# Varying an antibody Fv against a DZANK-type domain-containing protein

The target was a DZANK-type domain-containing protein from Acidimicrobiales.

Target sequence: MSNSAGSTDSTGSTGSALHCTSCGRPSSECAGCGRELDPPRFCATCGTRLAVRVSPAGYIGRCKHHGEVARS

Starting Fv, numbered sequentially along each chain: VH: EVQLVQSGAEVKKPGESLKISCKGSGYTFTDEDIGWVRQMPGKGLEWMGYIHPLNSKTRYSEKFKVQVTISADKSISTAYLQWSSLKASDTAMYYCARENSRNVLGYFLDVWGQGTLVTVSS VL: DIVMTQTPLSLSVTPGQPASISCRSSQSLLFSVGVNYLHWYLQKPGQSPQLLIYEASNRFSGVPDRFSGSGSGTDFTLKISRVEAEDVGVYYCMQDYNIPDTFGQGTKVEIK

Co-folded model of the target and the binder:
């Protein structure tokens, strides 16, 4: 059972990711995602591809299901 | 040049199966989603769902969820739309389109295939 | 589902005259950073749809500057400052704020 600590908030604090942010597969099935320093490409909650806007100030990532889920 | 090329027109009878294809080129196929859009004769556009080819993650409009299967073969840069048993009401034009995500926050359809006309009649 | 309502559904325009198409959504399409998830497409006779305007007001690559988009929240407008023969077809607004993505009914633009 997940609790409120597992949900993403604006502070960036997160619990265990359910999906790899580099390939979108479930964390238990992810092998060889060696790009952990890159901006996330997939939603940690549902594995959906993120839409990412990059600017000199950083980046913002949007999940089609969960709204803004990543910010640098 | 980014292109999506779809398989040719199909004439089928009710109850037959069908799988139509959409081949992408000119970009890294596994980076972007492929969506499917239906247009019934003389009607507007209806989004059906999408697939992300890298991980095969799919989402469907509830209207289409049990009627079609969306799949992809990333080794040949191809997405598919498939029916197990066609109905006359499936007669329509079917488009694939790339859902763009590069340096924008919208998932708009930026590159479209030429369409595949599917006609289902006895 | 977010309902997208276009007006008018049909428009007959003298060549060289302006045209304006309205799109209204059943809920706000405005995201927290000021982006509206509203896009405009044109489907010319016998062709696939093509993207014209993304995120309410940005012209897609290769789209003539006579096309402009405006609006925010629930009310959006596509304008063609001077209609040309090649602009004939059906115009659709589309939202991707919520799944499923939804299109307006379309606005058929003809030359009279």
């Amino acid at each position: 059972m997940s609790n409120s600590a597992g949900s993403t908030d604006s502070t960036g604090s997160t619990g265990s990711a359910l999906h790899c942010t580099s390939c979108g597969r479930p964390s238990s099935e992810c092998a060889g995602c060696g790009r952990e320093l890159d901006p996330p490409r997939f939603c940690a909650t549902c594995g959906t591809r993120l839409a990412v806007r990059v600017s000199p100030a950083g980046y913002i990532g949007r999940c089609k299901h969960h709204g803004e889920v990543a910010r640098s | 040049e980014v292109q999506l090329v779809q398989s040719g027109a199909e004439v089928k009878k009710p109850g037959e199966s069908l799988k139509i294809s959409c081949k992408g080129s000119g970009y890294t196929f596994t980076d972007e989603d492929i969506g499917w859009v239906r247009q019934m004769p003389g009607k507007g556009l209806e989004w059906m769902g999408y697939i992300h080819p890298l991980n095969s993650k799919t989402r469907y409009s509830e209207k289409f969820k049990v009627q079609v299967t969306i799949s992809a073969d990333k080794s040949i840069s191809t997405a598919y739309l498939q029916w197990s048993s066609l109905k006359a009401s499936d007669t329509a034009m079917y488009y694939c389109a790339r859902e763009n995500s590069r340096n924008v926050l919208g998932y708009f359809l930026d590159v479209w295939g030429q369409g595949t006309l599917v006609t289902v009649s006895s | 589902d977010i309902v997208m309502t276009q007006t008018p559904l049909s428009l007959s325009v003298t060549p060289g005259q302006p045209a304006s198409i309205s799109c209204r959504s059943s809920q706000s399409l405005l995201f927290s950073v000021g982006v509206n998830y509203l896009h405009w497409y044109l489907q010319k006779p016998g062709q696939s749809p093509q993207l014209l305007i993304y995120e309410a007001s940005n012209r897609f690559s290769g789209v003539p500057d006579r096309f402009s988009g405006s609006g925010s929240g629930t009310d959006f407008t596509l304008k063609i400052s001077r209609v040309e023969a090649e602009d004939v077809g059906v115009y659709y607004c589309m939202q991707d704020y919520n799944i499923p993505d939804t299109f307006g009914q379309g606005t058929k633009v003809e030359i009279k």

All structures and binding effects described here were predicted by computation, not measured in a laboratory.

## Trial 1: Heavy-chain H52Y

Heavy-chain H52Y was evaluated, and the predicted verdict was neutral. In CDR-H2, histidine rested against target F42 and R49. Tyrosine kept both contacts and added a hydrogen bond to target R41, to no evident benefit. The starting design remained the parent sequence.

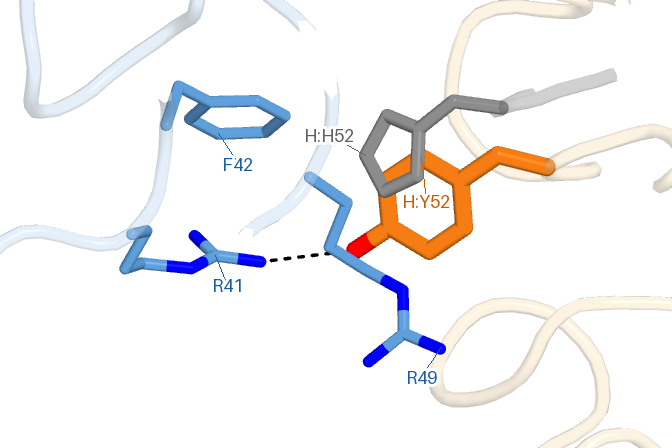
Heavy-chain H52Y, with the old side chain in gray, the new one in orange, and target R41, F42 and R49 in blue. Here and below, any dashes link polar atoms that lie close in one sampled model; the discussion ignores those that don't recur across predictions.

## Trial 2: Heavy-chain H52D

Predicted binding improved after heavy-chain H52D. Aspartate traded histidine's packing for a salt bridge with target R49, suggesting that a negative charge suited this spot better than either ring.

Other contacts shifted too. Target R49 gained a hydrogen bond from the heavy-chain T30 backbone but lost its bonds to heavy-chain E32 and S101, and the latter now paired backbone to backbone with target V52. This variant became the parent sequence.

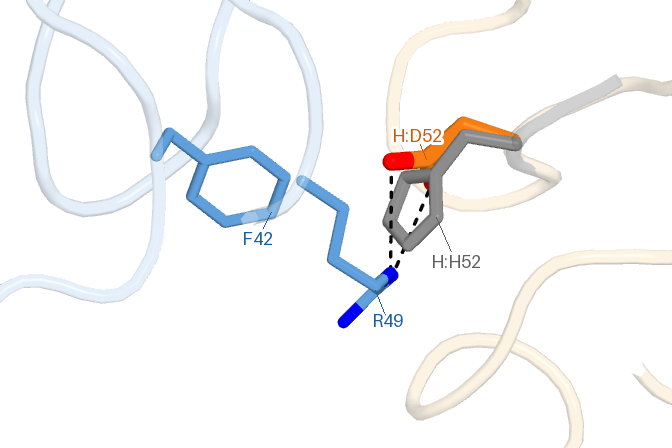
Heavy-chain H52D with target F42 and R49.

## Trial 3: Light-chain F31W

Light-chain F31W probably left the Fv binding just as tightly, according to the prediction. This CDR-L1 phenylalanine lay against target G67 and E68, whereas the larger tryptophan packed only against G67. The change was not kept.

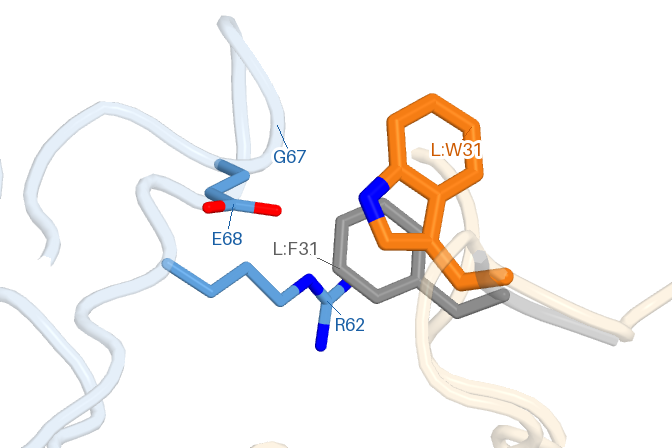
Light-chain F31W with target R62, G67 and E68.

## Trial 4: Heavy-chain S101N and G106S

With heavy-chain S101N and G106S, both in CDR-H3, computed affinity seemed the same as that of the parent sequence. Asparagine preserved serine's contact with target A51 and its backbone pairing with target V52, and also reached target R49. Heavy-chain position 106 only grazed target A51 and R62 in either form. Neither change was retained.

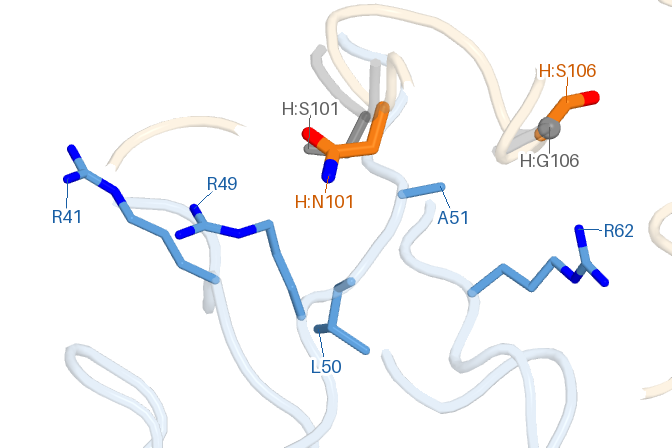
Heavy-chain S101N and G106S with target R41, R49, L50, A51 and R62.

## Trial 5: Heavy-chain V104T

The predicted verdict on heavy-chain V104T was neutral. This CDR-H3 residue bonded to the backbone of target V52 through its own backbone, which the similarly shaped threonine also did. The salt bridge from light-chain D96 to target R62 disappeared without apparent cost, and the parent sequence stood.

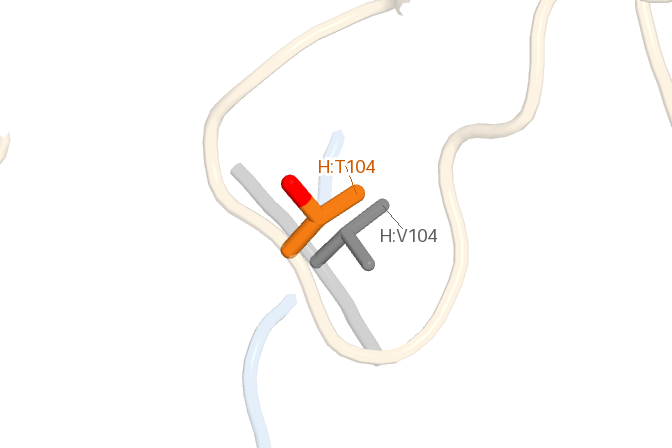
Heavy-chain V104T, with no target residue near enough to be drawn.

## Trial 6: Heavy-chain T30D and E32F

Modelled binding improved after heavy-chain T30D and E32F were made together in CDR-H1. Before and after, position 30 hydrogen-bonded to target R49 through its backbone, while position 32 hardly met that arginine. Elsewhere, heavy-chain D31 gained a salt bridge with target R41, and heavy-chain N103 a hydrogen bond to the backbone of target V54.

The changed residues' own contacts did not explain the gain, and this trial alone could not apportion it. Both changes entered the parent sequence.

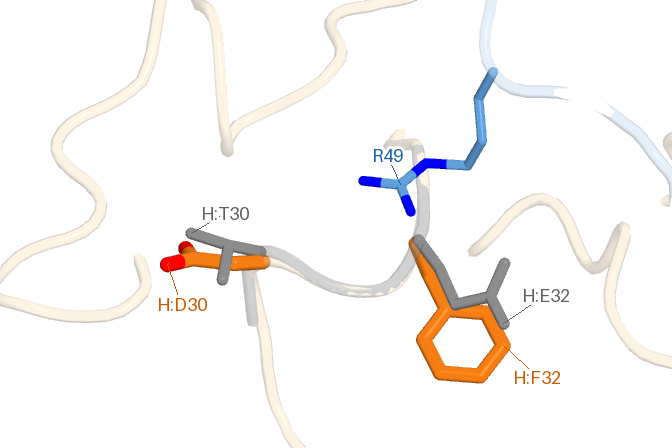
Heavy-chain T30D and E32F with target R49.

## Trial 7: Heavy-chain D30T

The reversion heavy-chain D30T was predicted to leave binding about as tight. The backbone bond to target R49 survived, although heavy-chain D31 lost its salt bridge with target R41. Since threonine served equally well, heavy-chain E32F probably accounted for most of the preceding gain. The parent sequence kept aspartate.

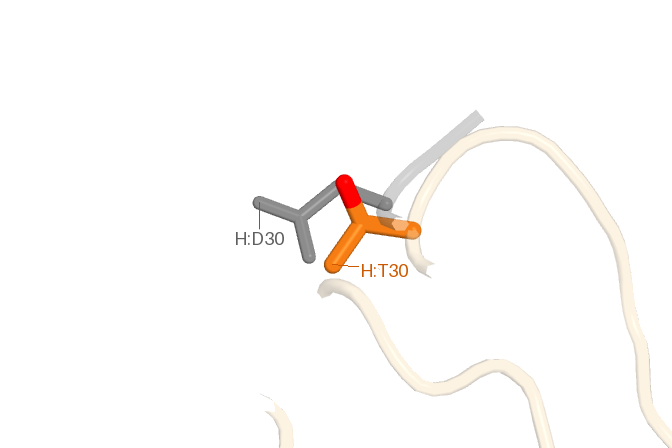
Heavy-chain D30T, with no target residue close enough to show.

## Trial 8: Light-chain Y37L

The light-chain Y37L variant's computed affinity appeared higher than that of the parent sequence. Both tyrosine and leucine packed against target R62 from CDR-L1. Nearby, light-chain S32 gained a hydrogen bond to target R71, while the bridge between heavy-chain D31 and target R41 was lost. The smaller side chain may have let the loop settle more favorably against the target. The change was carried forward.

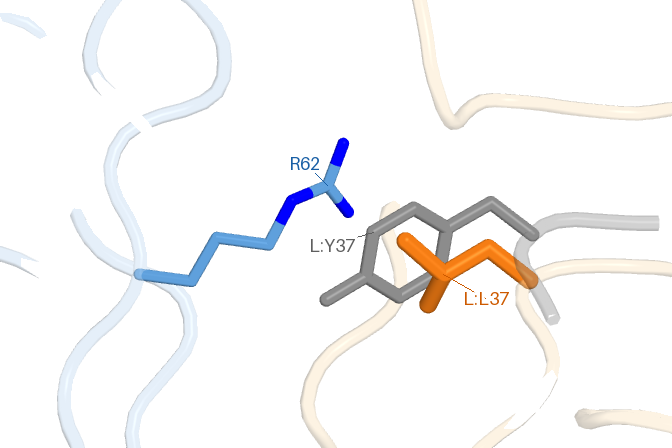
Light-chain Y37L with target R62.

## Trial 9: Heavy-chain D33Y and light-chain F31E

Heavy-chain D33Y and light-chain F31E were evaluated together, and the verdict was a large predicted loss. In CDR-H1, tyrosine replaced the salt bridge to target R49 with packing and a hydrogen bond to that residue's backbone. In CDR-L1, glutamate found no lasting contact where phenylalanine had covered target R62, G67 and E68.

Light-chain S32 also lost its bond to target R71, and light-chain D96 its salt bridge with target R62. Either change could have been responsible, and both were discarded.

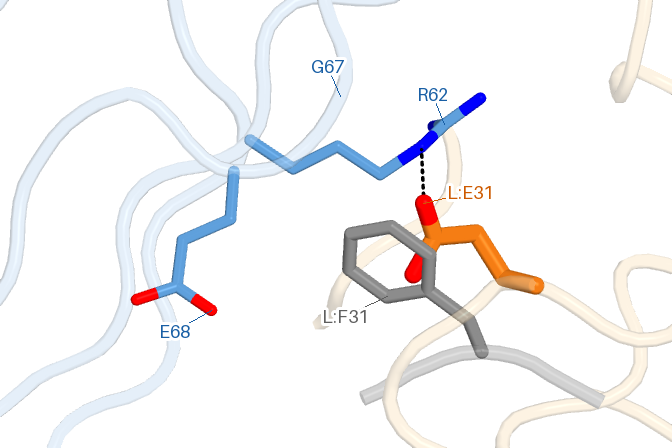
Light-chain F31E with target R62, G67 and E68.

## Trial 10: Heavy-chain G106S

Predicted binding remained comparable after heavy-chain G106S alone. Like glycine, serine merely brushed target A51 and R62. There seemed to be room for a small side chain but little for it to do, so the parent sequence kept glycine.

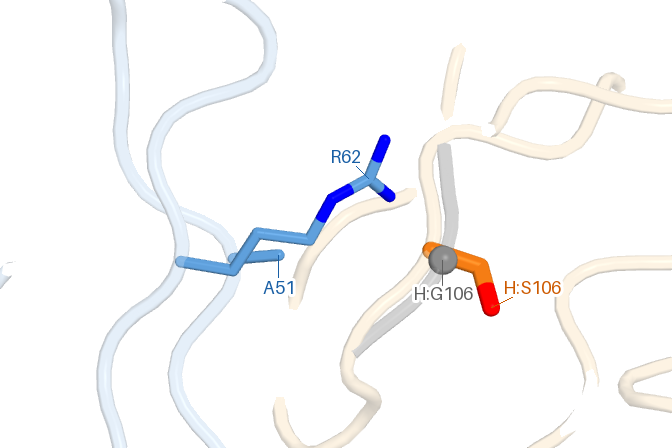
Heavy-chain G106S with target A51 and R62.

## Trial 11: Heavy-chain S101T

With heavy-chain S101T, the Fv was expected to bind just as tightly. Threonine retained the packing against target A51 and the backbone pairing with target V52. Target L50 lost its backbone hydrogen bond from serine and its contact with heavy-chain Y107, both apparently dispensable. The change was set aside.

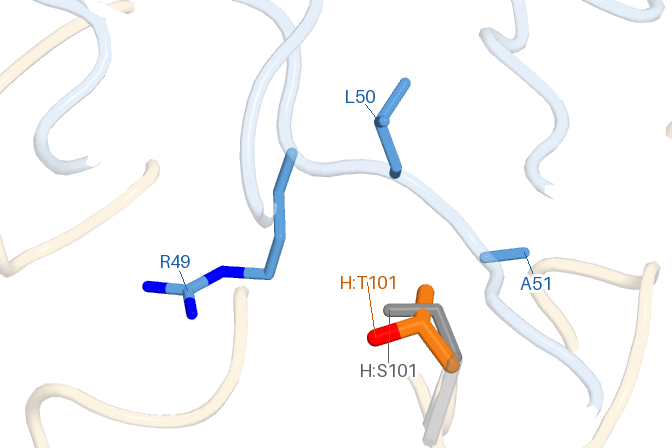
Heavy-chain S101T with target R49, L50 and A51.

## Trial 12: Heavy-chain V104T

Tried on the newer parent sequence, heavy-chain V104T seemingly left modelled affinity the same. Its backbone pairing with target V52 persisted, though neighboring heavy-chain N103 lost its bond to target V54. This again fitted a position that worked mainly through its backbone. Valine stayed.

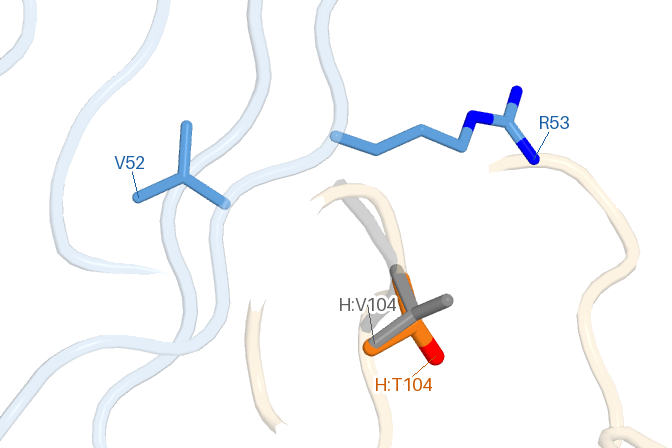
Heavy-chain V104T with target V52 and R53.

## Trial 13: Light-chain I99Q

Light-chain I99Q received a neutral computed verdict. In CDR-L3, isoleucine leaned on target K64 and H65. Glutamine did likewise, perhaps because its methylene groups supplied enough packing surface. The parent sequence was unchanged.

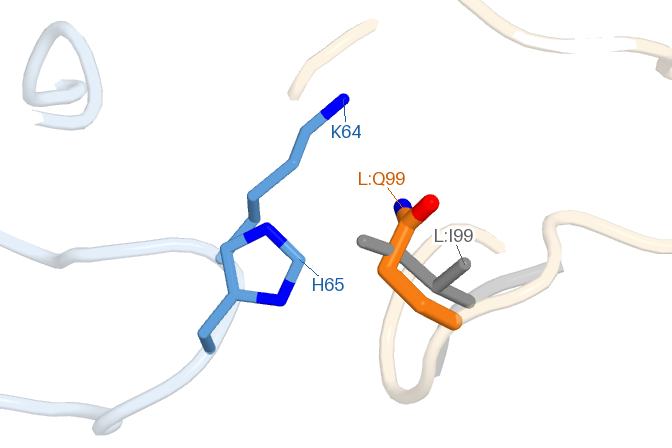
Light-chain I99Q with target K64 and H65.

## Trial 14: Heavy-chain R102M

Modelled binding remained comparable after heavy-chain R102M. Both side chains made only glancing contact with target V52, so the positive charge at this CDR-H3 position seemed to matter little. Methionine was not adopted.

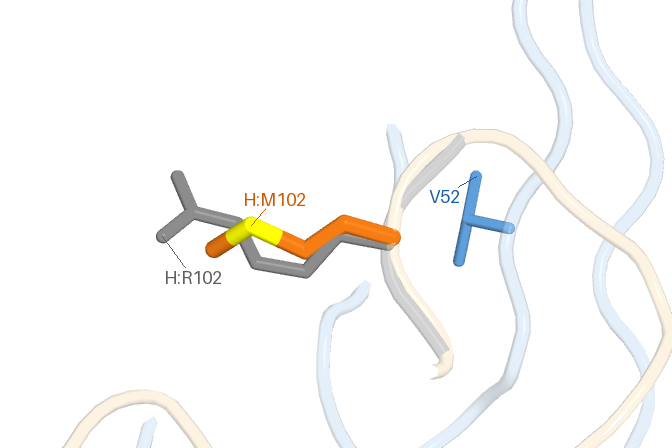
Heavy-chain R102M with target V52.

## Trial 15: Heavy-chain D33W

Heavy-chain D33W probably left binding just as tight, by prediction. Tryptophan gave up the salt bridge with target R49 and instead spread across target T48, R49 and K64. Heavy-chain D31 regained its bridge to target R41, while heavy-chain L54, R59 and Y107 lost interactions with target C23, T48 and R49, respectively.

Broad packing may have offset those losses, and a negative charge here appeared not to be essential. The parent sequence kept aspartate.

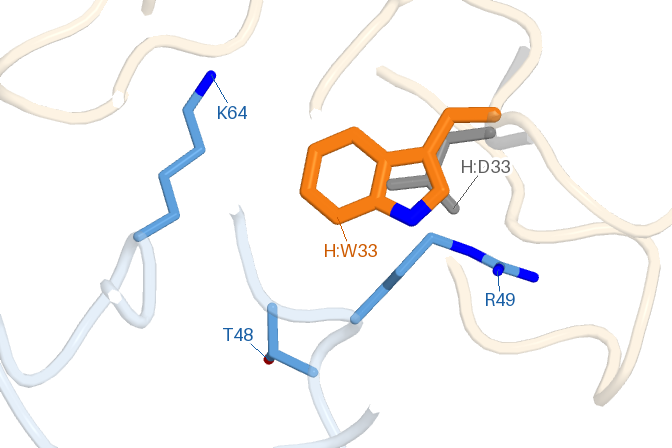
Heavy-chain D33W with target T48, R49 and K64.

## Trial 16: Light-chain I99N

The light-chain I99N variant's predicted affinity appeared to match that of the parent sequence. Asparagine still packed against target H65 but no longer against K64. Heavy-chain L54 also left target C23, and heavy-chain R59 lost its bond to target T48. Together with the glutamine result, this suggested a tolerant position. Isoleucine was retained.

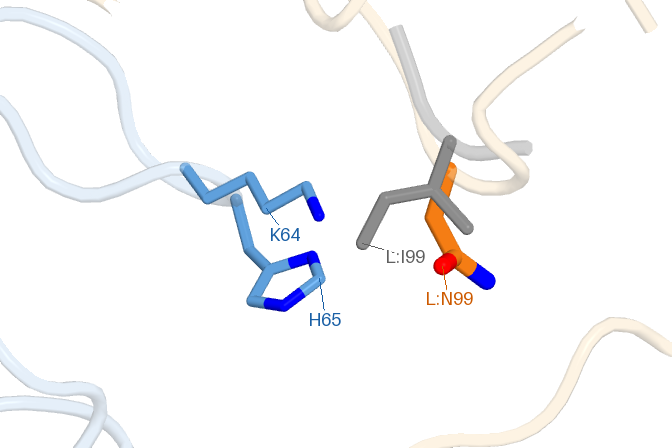
Light-chain I99N with target K64 and H65.

## Trial 17: Heavy-chain N103D

For heavy-chain N103D, the predicted verdict was neutral. Aspartate, close to asparagine in shape, reproduced this CDR-H3 residue's hydrogen bonds to the backbone of target V52 and V54. Its charge found no salt-bridge partner, and the change was not carried forward.

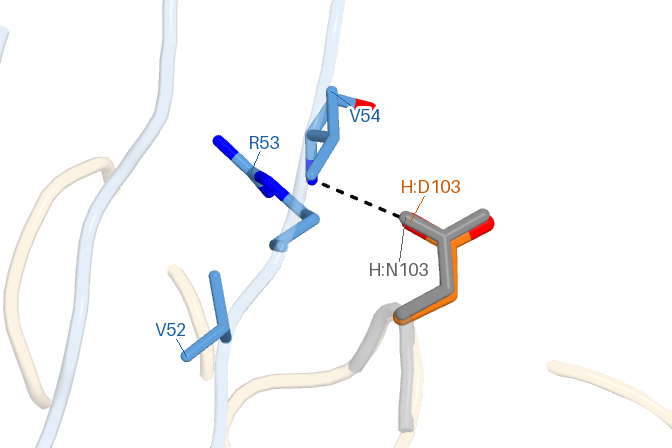
Heavy-chain N103D with target V52, R53 and V54.

## Trial 18: Light-chain F31D

Computed binding deteriorated after light-chain F31D. Phenylalanine had packed against target R62, G67 and E68, but aspartate scarcely reached R62. That arginine gained packing from heavy-chain L105 while losing it from heavy-chain Y107, along with a bond to the light-chain D96 backbone. Light-chain S32 lost its bond to target R71.

Because tryptophan had been tolerated, the site appeared to favor an aromatic surface over an acid, which target E68 might also repel. Light-chain F31E therefore probably contributed to the larger loss in trial 9, although heavy-chain D33Y was never tested alone. Phenylalanine stayed.

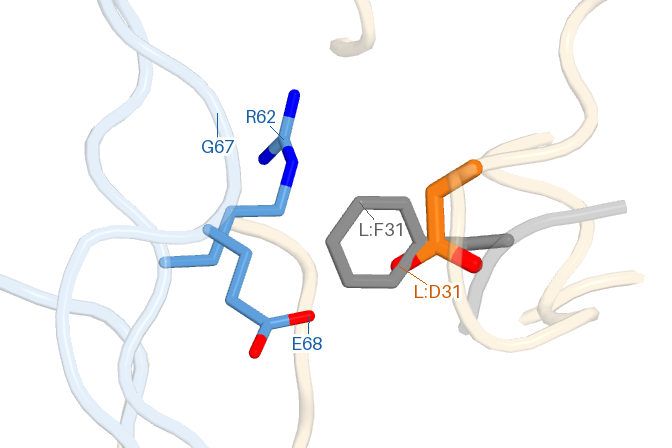
Light-chain F31D with target R62, G67 and E68.

## The resulting design

The best design overall came from trial 8 and carried heavy-chain T30D, E32F and H52D with light-chain Y37L. It was predicted to bind far better than the starting Fv, and its interface was modelled with moderate confidence.

Final sequence: VH: EVQLVQSGAEVKKPGESLKISCKGSGYTFDDFDIGWVRQMPGKGLEWMGYIDPLNSKTRYSEKFKVQVTISADKSISTAYLQWSSLKASDTAMYYCARENSRNVLGYFLDVWGQGTLVTVSS VL: DIVMTQTPLSLSVTPGQPASISCRSSQSLLFSVGVNLLHWYLQKPGQSPQLLIYEASNRFSGVPDRFSGSGSGTDFTLKISRVEAEDVGVYYCMQDYNIPDTFGQGTKVEIK

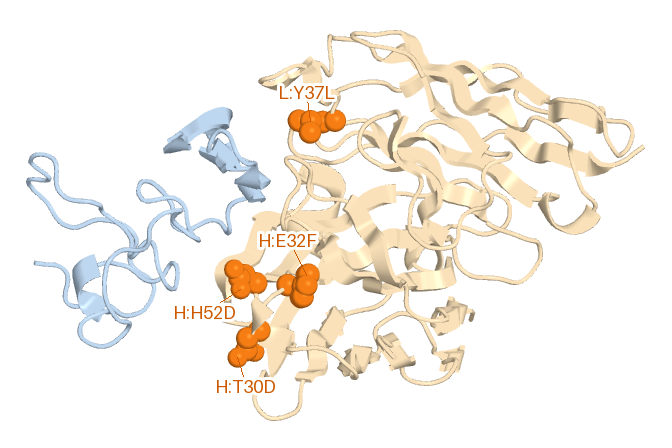
The whole final complex, with the target in pale blue, the binder in pale orange and the side chains that differ from the start as orange spheres.

## What the predictions favored for this target

The predictions favored acidic side chains placed directly against the target's basic residues. Heavy-chain D33 and D52 met target R49, heavy-chain E99 and light-chain D101 met target K64, and light-chain D96 met target R62. Among these, the evidence for charge was clearest at heavy-chain 52, whereas tryptophan could stand in at heavy-chain 33.

CDR-H3 paired with the target strand at V52 through the backbones of heavy-chain 101, 103 and 104, where conservative changes made little difference. Heavy-chain L105 and Y107 added packing and hydrogen bonds, though neither was varied. Phenylalanine appeared preferable to glutamate at heavy-chain 32, for reasons the contacts left unclear.

Around target R62, the predictions favored leucine over tyrosine at light-chain 37 and an aromatic ring at light-chain 31, while light-chain 99 accepted polar replacements. The main thing to avoid was an acid at light-chain 31: even beside an arginine, a negative charge appeared to be no substitute for the ring's packing.